# Side-chain preferences of an antibody Fv against a DUF3850 domain-containing protein

The starting design is an antibody Fv that sits across several strands and adjoining loops of a DUF3850 domain-containing protein. All structures and binding changes here are computed, not measured in the laboratory.

Target sequence: MQHDLKCHPNYFEALNDGSKTFECRYNDRDFKVGDELLLREYDSKQGYTARCIVMTVTYVLSEFIGLKDGYVILGVKHEPIDYF

Starting design: VH: EVQLVESGGGLVQPGGSLRLSCAASGFDLSDFYMNWVRQAPGKGLEWVGEIFMFYRSPTTHYAESVKGRFTISRDDSKNSLYLQMNSLKTEDTAVYYCARLQGGRDGSDNDNDGSDPWGQGTTVTVSS VL: DIVMTQTPLSLSVTPGQPASISCKSSQSLGESDGFTPLNWVLQKPGQSPQRLIPEVSNRDSGVPDRFSGSGSGTDFTLKISRVEAEDVGVYYCMQDKEGYTFGQGTKLEIK

Structure prediction before any mutation:
């Protein structure tokens, strides 16, 4: 299942270059391991920039004492595109 | 200079088909999320669907009311956007606009100040 | 689809008086890491829609400060503290959590 999400530009860059490998989100989509996130870069001043990336959910951390109720941490990986 | 021009509207019977075209000039369609939006007579705006390039593949999403009946496509060599409408219903009667909505890849510099371009619309009437 | 319901559908306001437009969503628009995907858009006569207030209350540059947005969950409000002649048009709320869905629109006219 693919989920459509906005992403702040600085987080977008970090996910895209691999330095950020997680997402902390309110679990309004009932995220599951194997789901895809379509992350659309969204700037608070300009709106959508039309850049987007797809990440695969590899882990779902829920019911953790440090999380606000209803939030999860998603482990994500950037799918390598073998055919450039 | 930035312009969107829709065409292909007309009168069609329920169950019929119609193909709308949108010619873009002054910008490349591939740099933006492109949309179809419609407005029924005396009613508000209704988003129909979008098309954008992901990696090298066109990706489309549709409003539930048209999913399975409408198809958005594009031809980059003509810088044109299309809406194929099948199994038309009377509730599909509207003016149809192609539009950029809420910015794009470099939405601050190539466009009018804060305005996203859309066309003048083309009228589709579905009536028996 | 997420349904957006606006009230009222029409407003006729004496210049200088306040106006208020309500928008309800059929499901919570949520709290997603600084995003609440509720937007206010104005379509002036003969023009394309223009974004006024993305993300509930984050007024775009160039939008007068007499416009303000508020709300959370399913209930949102656009207020104009002092209506001016150039404010005429149709105001839409619009969600972008899942596709785009517009409210029915609220036509603002000057008395």
């Amino acid at each position: 299942m693919q989920h459509d999400l906005k992403c702040h530009p600085n987080y977008f860059e970090a996910l895209n270059d691999g330095s950020k490998t997680f997402e902390c989100r309110y679990n309004d989509r009932d995220f599951k391991v194997g789901d895809e996130l379509l992350l659309r870069e969204y700037d608070s001043k300009q709106g959508y920039t039309a850049r987007c990336i797809v990440m695969t959910v590899t882990y779902v951390l829920s019911e953790f004492i440090g999380l606000k109720d209803g939030y999860v941490i998603l482990g994500v990986k950037h799918e390598p595109i073998d055919y450039f | 200079e930035v312009q969107l021009v829709e065409s292909g509207g007309g009168l069609v019977q329920p169950g019929g088909s119609l193909r709308l075209s949108c010619a873009a000039s002054g910008f490349d369609l591939s740099d933006f999320y492109m949309n179809w939006v419609r407005q029924a007579p005396g009613k508000g705006l209704e988003w129909v669907g979008e098309i954008f390039m992901f990696y090298r593949s066109p990706t489309t999403h549709y409003a539930e009311s048209v999913k399975g009946r409408f198809t958005i496509s594009r031809d980059d060599s003509k810088n044109s956007l299309y809406l194929q409408m099948n199994s038309l219903k009377t509730e599909d009667t509207a003016v149809y606009y192609c539009a950029r909505l809420q910015g794009g890849r470099d939405g601050s510099d190539n466009d009018n100040d804060g305005s996203d371009p859309w066309g003048q619309g083309t009228t589709v009437t579905v009536s028996s | 689809d997420i349904v957006m319901t606006q009230t009222p559908l029409s407003l006729s306001v004496t210049p200088g008086q306040p106006a208020s437009i309500s928008c309800k969503s059929s499901q919570s628009l949520g709290e997603s890491d600084g995003f609440t995907p509720l937007n206010w858009v104005l379509q002036k006569p003969g023009q394309s829609p223009q974004r006024l207030i993305p993300e509930v209350s984050n007024r775009d540059s160039g939008v007068p400060d007499r416009f303000s947005g508020s709300g959370s969950g399913t209930d949102f409000t656009l207020k104009i503290s002092r209506v001016e002649a150039e404010d005429v048009g149709v105001y839409y709320c619009m969600q972008d959590k899942e596709g785009y869905t517009f409210g029915q629109g609220t036509k603002l006219e000057i008395k």

Numbering is sequential along each chain. Heavy-chain Y33, F52 and F54 cover a surface that includes target R40, Y48 and C52, while CDR-H3 forms backbone hydrogen bonds with target Y48 and T49. Light-chain F35, E55 and D96 gather around target K6, and light-chain K97 pairs with target D28.

## CDR-L1 and the heavy-chain tyrosines

Trial 1 swaps G to E at light-chain position 34, a CDR-L1 glycine with no steady target contact. With this swap, recognition of the target is predicted to improve, and the variant becomes the running best. The glutamate finds no steady partner either. Elsewhere, light-chain E55 gains a hydrogen bond to target Y42, and light-chain D33 loses its salt bridge with target R25. These contacts do not clearly explain the gain.

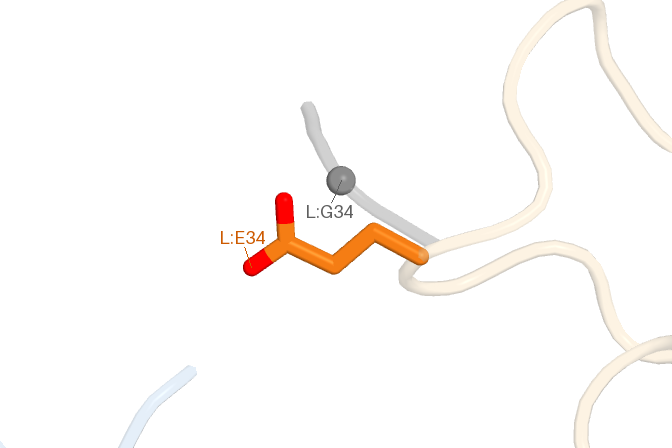
G to E at light-chain position 34, with the old residue gray and the new one orange; target residues, otherwise blue, are too distant to appear. The close-ups each come from a single predicted structure, whose polar contacts are dashed; the text goes by what most predictions agree on, which may be fewer bonds.

Trial 2 swaps G to V at light-chain position 30, also in CDR-L1, where the glycine grazes target D28. The variant is expected to bind worse than the running best. Valine rests against target Y26, but the hydrogen bond from light-chain E55 to target Y42 disappears. A side chain here may disturb a loop shape that glycine permits.

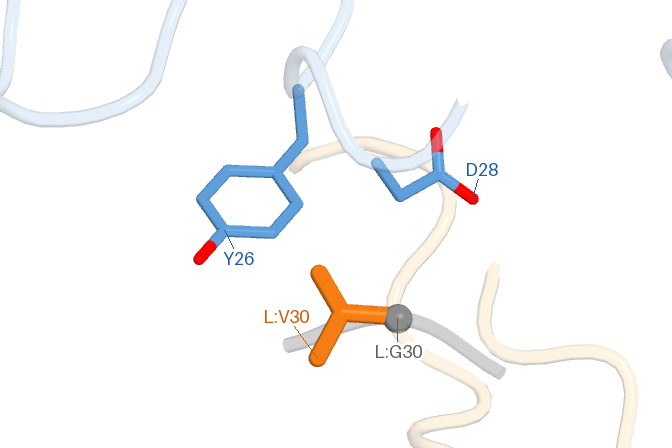
G to V at light-chain position 30, with target Y26 and D28.

Trial 3 swaps Y to W at heavy-chain position 55 in CDR-H2, where the tyrosine lies against target I81. Modelled binding falls below that of the running best. Tryptophan meets the same isoleucine, so the larger ring seems to add bulk without finding another partner.

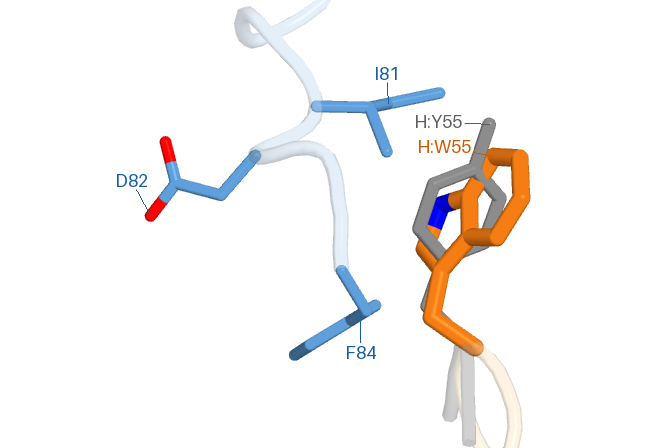
Y to W at heavy-chain position 55, with target I81, D82 and F84.

Trial 4 swaps Y to E at heavy-chain position 33 in CDR-H1. This tyrosine nestles against target R40, Y48 and A50 and hydrogen bonds to the backbone of target R51. The variant is dropped, with far worse predicted binding. It cannot be placed on the target with confidence. Although glutamate could in principle pair with the arginine, it probably cannot replace the ring's broad surface or the hydroxyl's reach.

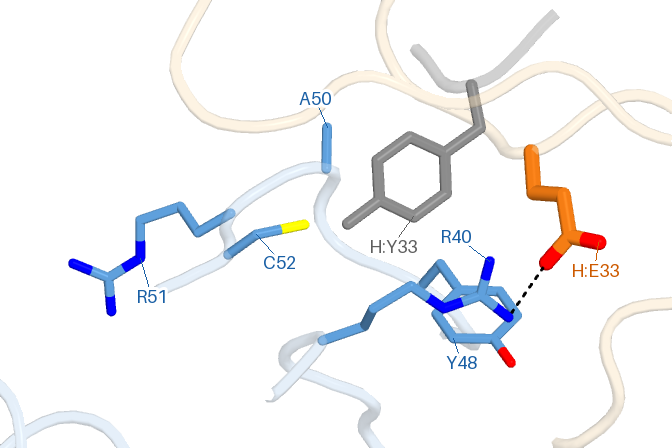
Y to E at heavy-chain position 33, with target R40, Y48, A50 and R51.

## CDR-H3 and the light-chain loops near target D28

Trial 5 swaps G to E at heavy-chain position 104 in CDR-H3, whose backbone hydrogen bonds to target Y42 in the running best. On this prediction, the swap would weaken binding. Glutamate only brushes target Q46, and the backbone bond is gone. Glycine's flexibility may be what allows that bond to form.

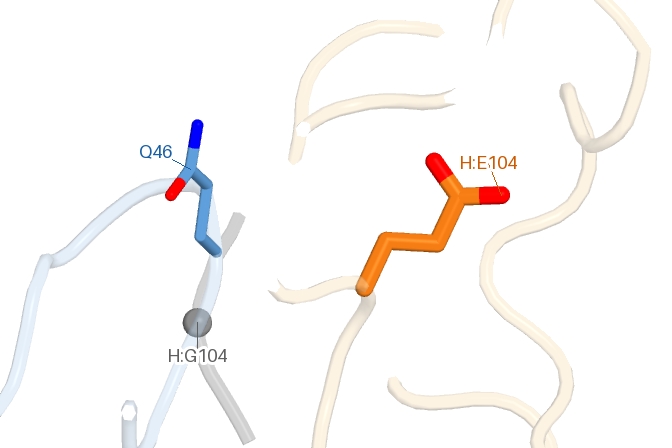
G to E at heavy-chain position 104, with target Q46 and the old binder laid onto the new pose.

Trial 6 swaps L to Y at heavy-chain position 101, a CDR-H3 leucine in marginal contact with target Y48. Introducing tyrosine lowers the computed affinity. The ring makes no steady target contact, and the pose shifts. Heavy-chain H61 and light-chain R51 gain hydrogen bonds to target R40 and the target K45 backbone, respectively, but light-chain E55 loses its hold on target Y42. The larger residue may alter how the whole Fv sits.

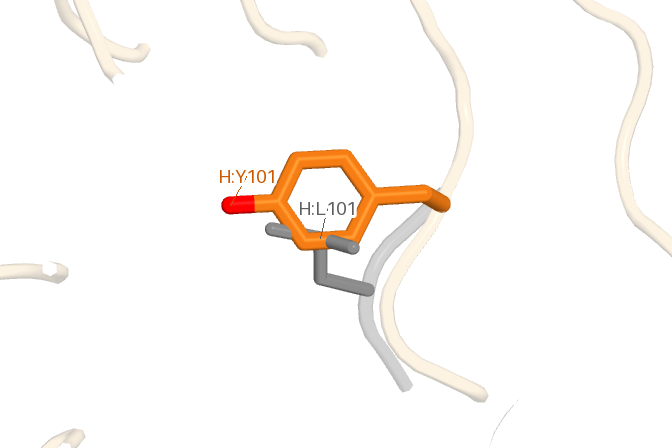
L to Y at heavy-chain position 101, with no target residue near enough to draw.

Trial 7 swaps K to E at light-chain position 97 in CDR-L3. The lysine forms a salt bridge with target D28 and lies against the like-charged target R29. Should this swap be made, predicted recognition deteriorates sharply. Glutamate reverses the arrangement, bridging to target R29 while facing the negative charge of target D28. The two pairings appear unequal in value, and backbone bonds gained by CDR-H3 do not compensate.

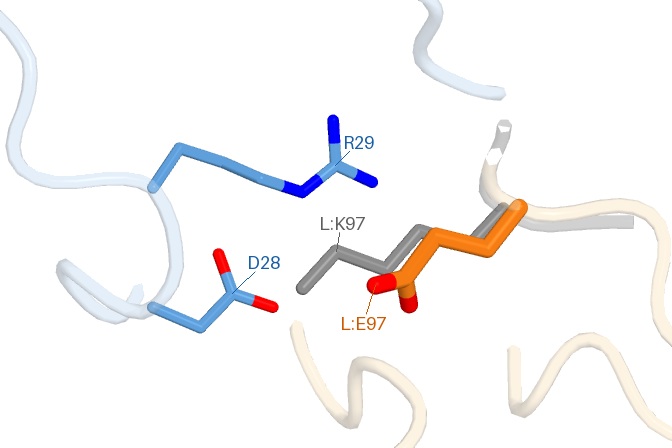
K to E at light-chain position 97, with target D28 and R29.

Trial 8 swaps G to K at light-chain position 30, the glycine that skims target D28. This variant is expected to bind worse. Lysine settles on target Y26 without pairing with the aspartate. Light-chain E31 gains contacts with target L5, K6 and R25, yet the bond from light-chain E55 to target Y42 is lost again. That valine and lysine fare alike suggests the position favors having no side chain.

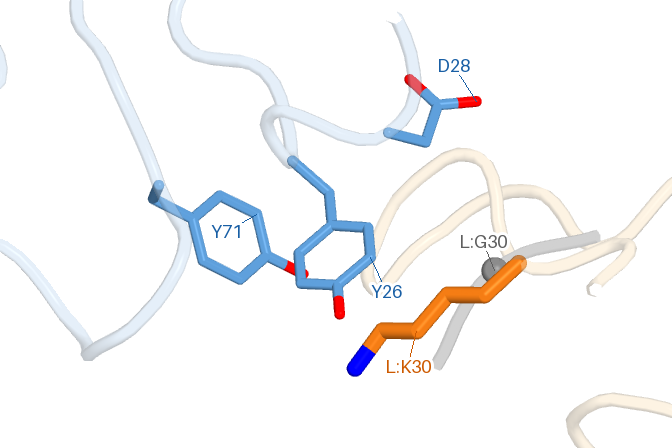
G to K at light-chain position 30, with target Y26, D28 and Y71.

Trial 9 swaps G to W at heavy-chain position 104, where the glycine backbone bonds to target Y42. Computed binding is poorer than that of the running best. Tryptophan finds no lasting contact, although light-chain D33 gains a hydrogen bond to target Y71. As with glutamate, the backbone bond vanishes, which again points to a loop shape suited to glycine.

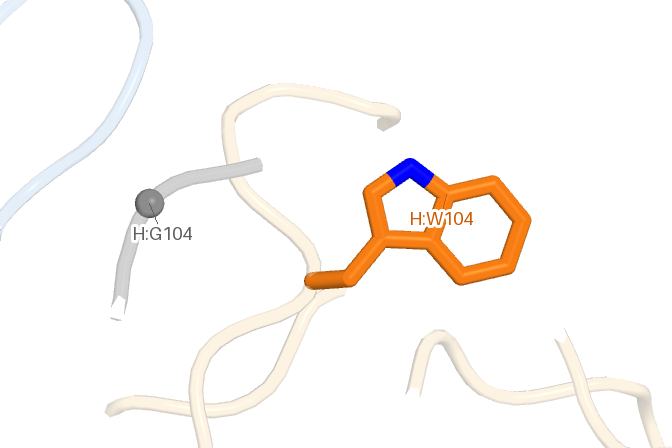
G to W at heavy-chain position 104, with the old binder laid onto the new pose and no target residue in range.

## CDR-H1, CDR-H2 and the surroundings of target K6

Trial 10 swaps D to W at heavy-chain position 31 in CDR-H1, where the aspartate lightly touches target T49 and A50. The variant is set aside, as it is predicted to bind far worse. No reliable pose emerges. The aspartate's faint contacts do not explain so large a loss, though tryptophan might crowd the target or distort the loop carrying heavy-chain Y33.

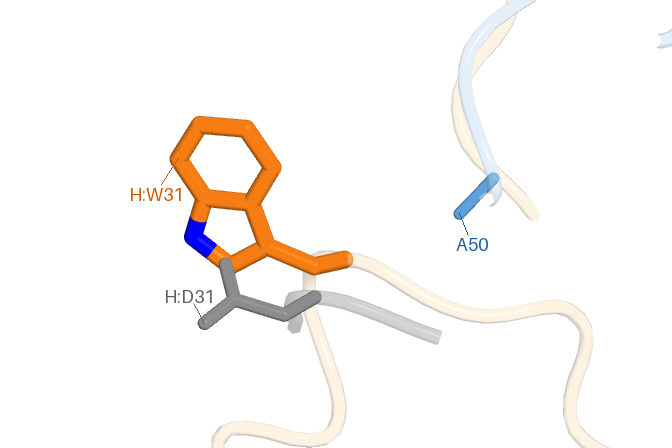
D to W at heavy-chain position 31, with target A50 and the variant laid onto the earlier pose.

Trial 11 swaps D to E at light-chain position 96 in CDR-L3. The aspartate makes a salt bridge with target K6 and a hydrogen bond to target Y48. On this prediction, binding would be much weaker. The variant has no dependable placement on the target. Since glutamate keeps the charge and adds only a methylene group, the carboxylate's exact position probably matters.

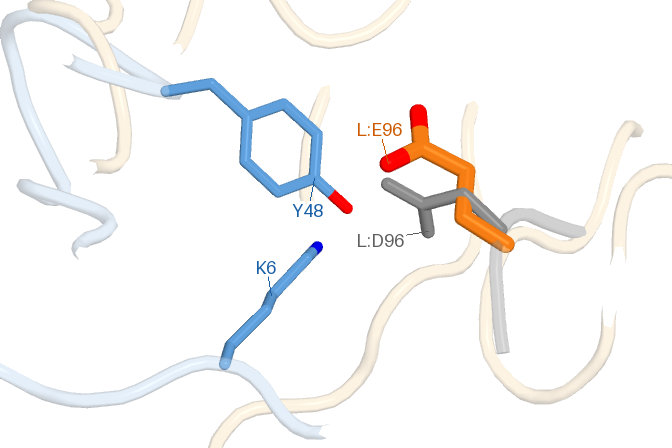
D to E at light-chain position 96, with target K6 and Y48 and the variant laid onto the earlier pose.

Trial 12 swaps F to L at heavy-chain position 54 in CDR-H2, where the ring covers target C52, I53 and V54. Introducing leucine raises the predicted affinity, and the swap joins light-chain E34 in the running best. Leucine keeps contact with target C52 and V54. Heavy-chain Y55 takes over target I53 and hydrogen bonds to the target V54 backbone, while heavy-chain F52 reaches target L38. The smaller hydrophobic side chain seems to let its neighbors settle against the strands.

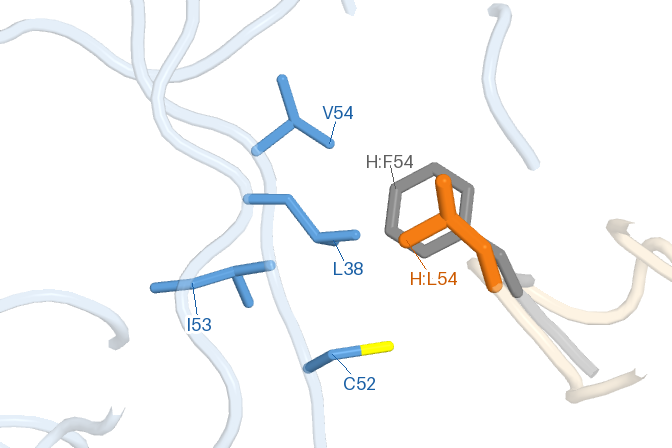
F to L at heavy-chain position 54, with target L38, C52, I53 and V54.

Trial 13 repeats D to E at light-chain position 96 on the new running best, where the aspartate still engages target K6 and Y48. With this swap, modelled recognition again deteriorates severely. The pose is once more uncertain, suggesting that the altered CDR-H2 does not relax the need for the shorter acid.

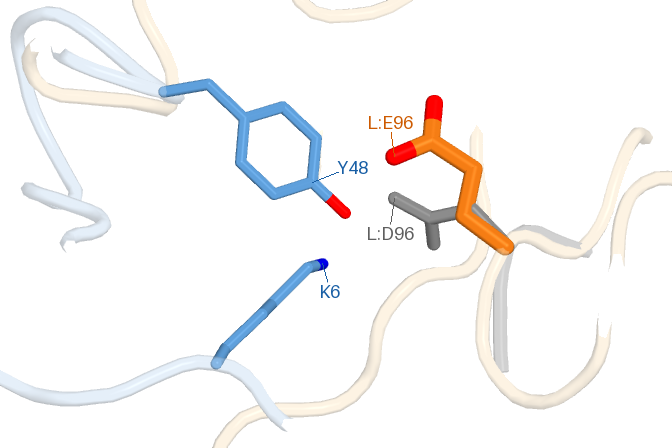
D to E at light-chain position 96, overlaid on the earlier pose beside target K6 and Y48.

Trial 14 swaps P to D at light-chain position 37, a CDR-L1 proline that only just reaches target K6. The variant is expected to bind better and becomes the running best. Aspartate forms a salt bridge with that lysine, joining light-chain E55 and D96 around its positive charge, which is the likeliest source of the gain. Light-chain E31 and F35 also gain contact with target Y26 and C7, respectively. Light-chain E55 loses its hydrogen bond to target Y42, so that bond appears dispensable.

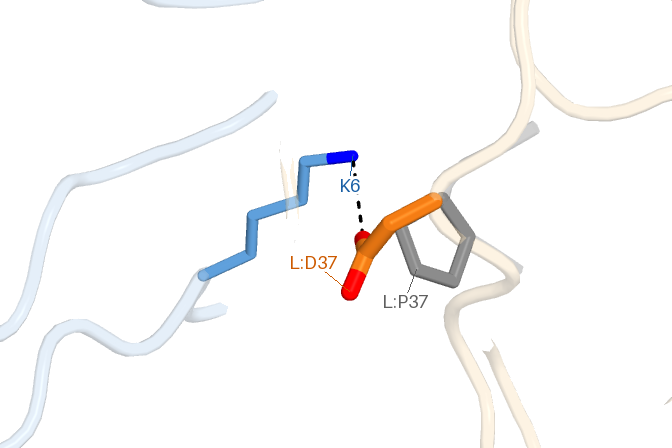
P to D at light-chain position 37, with target K6.

Trial 15 swaps F to P at heavy-chain position 52 in CDR-H2, where the ring lies on target L38, R40 and C52. The variant is dropped, its computed binding being far worse. Proline has no steady target contact, and the pose moves. Heavy-chain M53 now meets target A50, while heavy-chain Y33 loses target Y48, A50 and R51. Removing the ring and constraining the backbone probably unseats both loops.

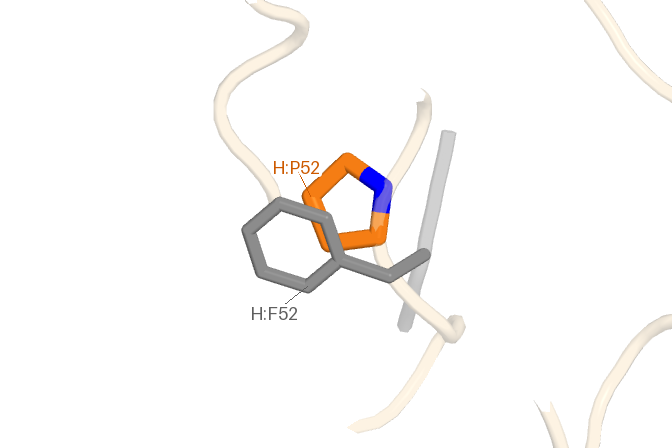
F to P at heavy-chain position 52, with the old binder laid onto the new pose and no target residue close enough to show.

## CDR-L1 near target H8 and Y71

Trial 16 swaps F to Y at light-chain position 35, whose ring contacts target K6, C7, H8 and Y42. On this prediction, binding would be about the same, so phenylalanine stays. Tyrosine adds hydrogen bonds to target H8 and the target Y42 backbone but gives up target C7, and light-chain E55 loses its salt bridge with target K6. The gains and losses plausibly cancel.

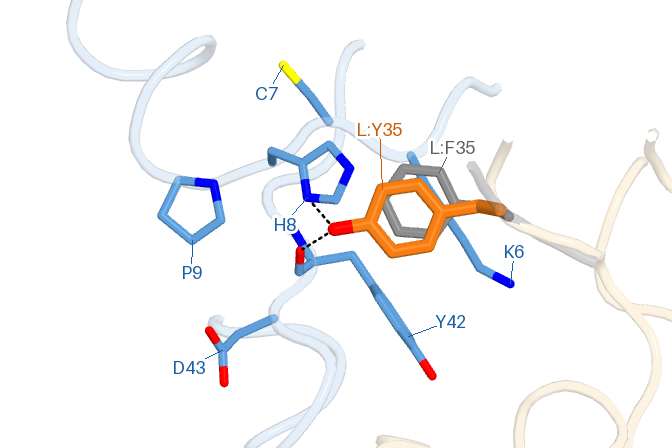
F to Y at light-chain position 35, with target K6, C7, H8 and Y42.

Trial 17 swaps S to N at light-chain position 32, where the serine grazes target Y71. Introducing asparagine leaves predicted affinity essentially unchanged, and the running best stands. Asparagine has no steady partner, while heavy-chain R56 gains a hydrogen bond to the target F84 backbone. This peripheral site seems to accept either small polar residue.

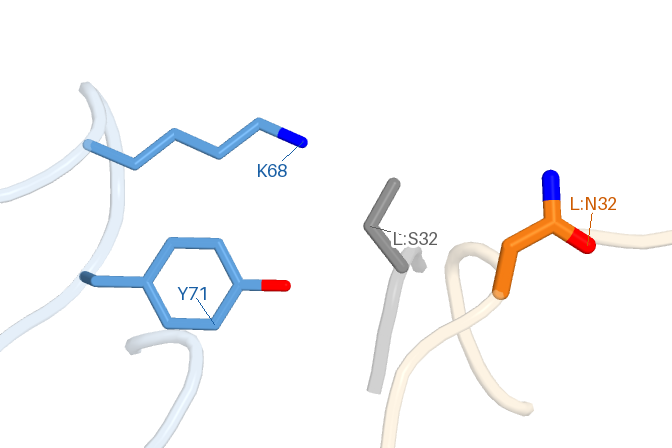
S to N at light-chain position 32, with target K68 and Y71.

## The interface as a whole

The best design comes from trial 14 and carries G to E at light-chain position 34, P to D at light-chain position 37, and F to L at heavy-chain position 54. It is predicted to bind far better than the start. Its interface is modelled with confidence, and light-chain E34 now hydrogen bonds to target H8.

Final design: VH: EVQLVESGGGLVQPGGSLRLSCAASGFDLSDFYMNWVRQAPGKGLEWVGEIFMLYRSPTTHYAESVKGRFTISRDDSKNSLYLQMNSLKTEDTAVYYCARLQGGRDGSDNDNDGSDPWGQGTTVTVSS VL: DIVMTQTPLSLSVTPGQPASISCKSSQSLGESDEFTDLNWVLQKPGQSPQRLIPEVSNRDSGVPDRFSGSGSGTDFTLKISRVEAEDVGVYYCMQDKEGYTFGQGTKLEIK

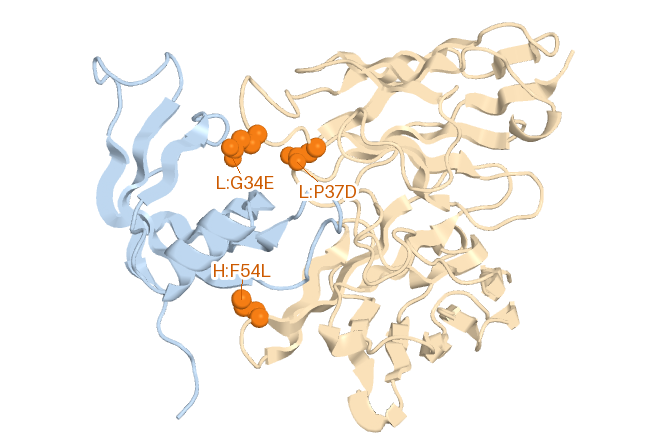
The final complex, with the target pale blue, the binder pale orange and the side chains that differ from the start as orange spheres.

On the heavy chain, the predictions favor aromatic rings at positions 33 and 52, against the surface around target R40. They prefer leucine to phenylalanine at position 54, tyrosine to tryptophan at 55, and a CDR-H3 that keeps L101 and G104. On the light chain, they favor aspartates at positions 37 and 96 facing target K6, lysine at 97 facing target D28, glutamate at 34 and glycine at 30. Either phenylalanine or tyrosine serves at light-chain position 35.

The swaps most disfavored by the predictions remove the ring at heavy-chain position 33 or 52, put tryptophan at heavy-chain position 31, lengthen the acid at light-chain position 96, or reverse the charge at light-chain position 97. Across these variants, close fit and well-placed charge appear to count for more than added bulk.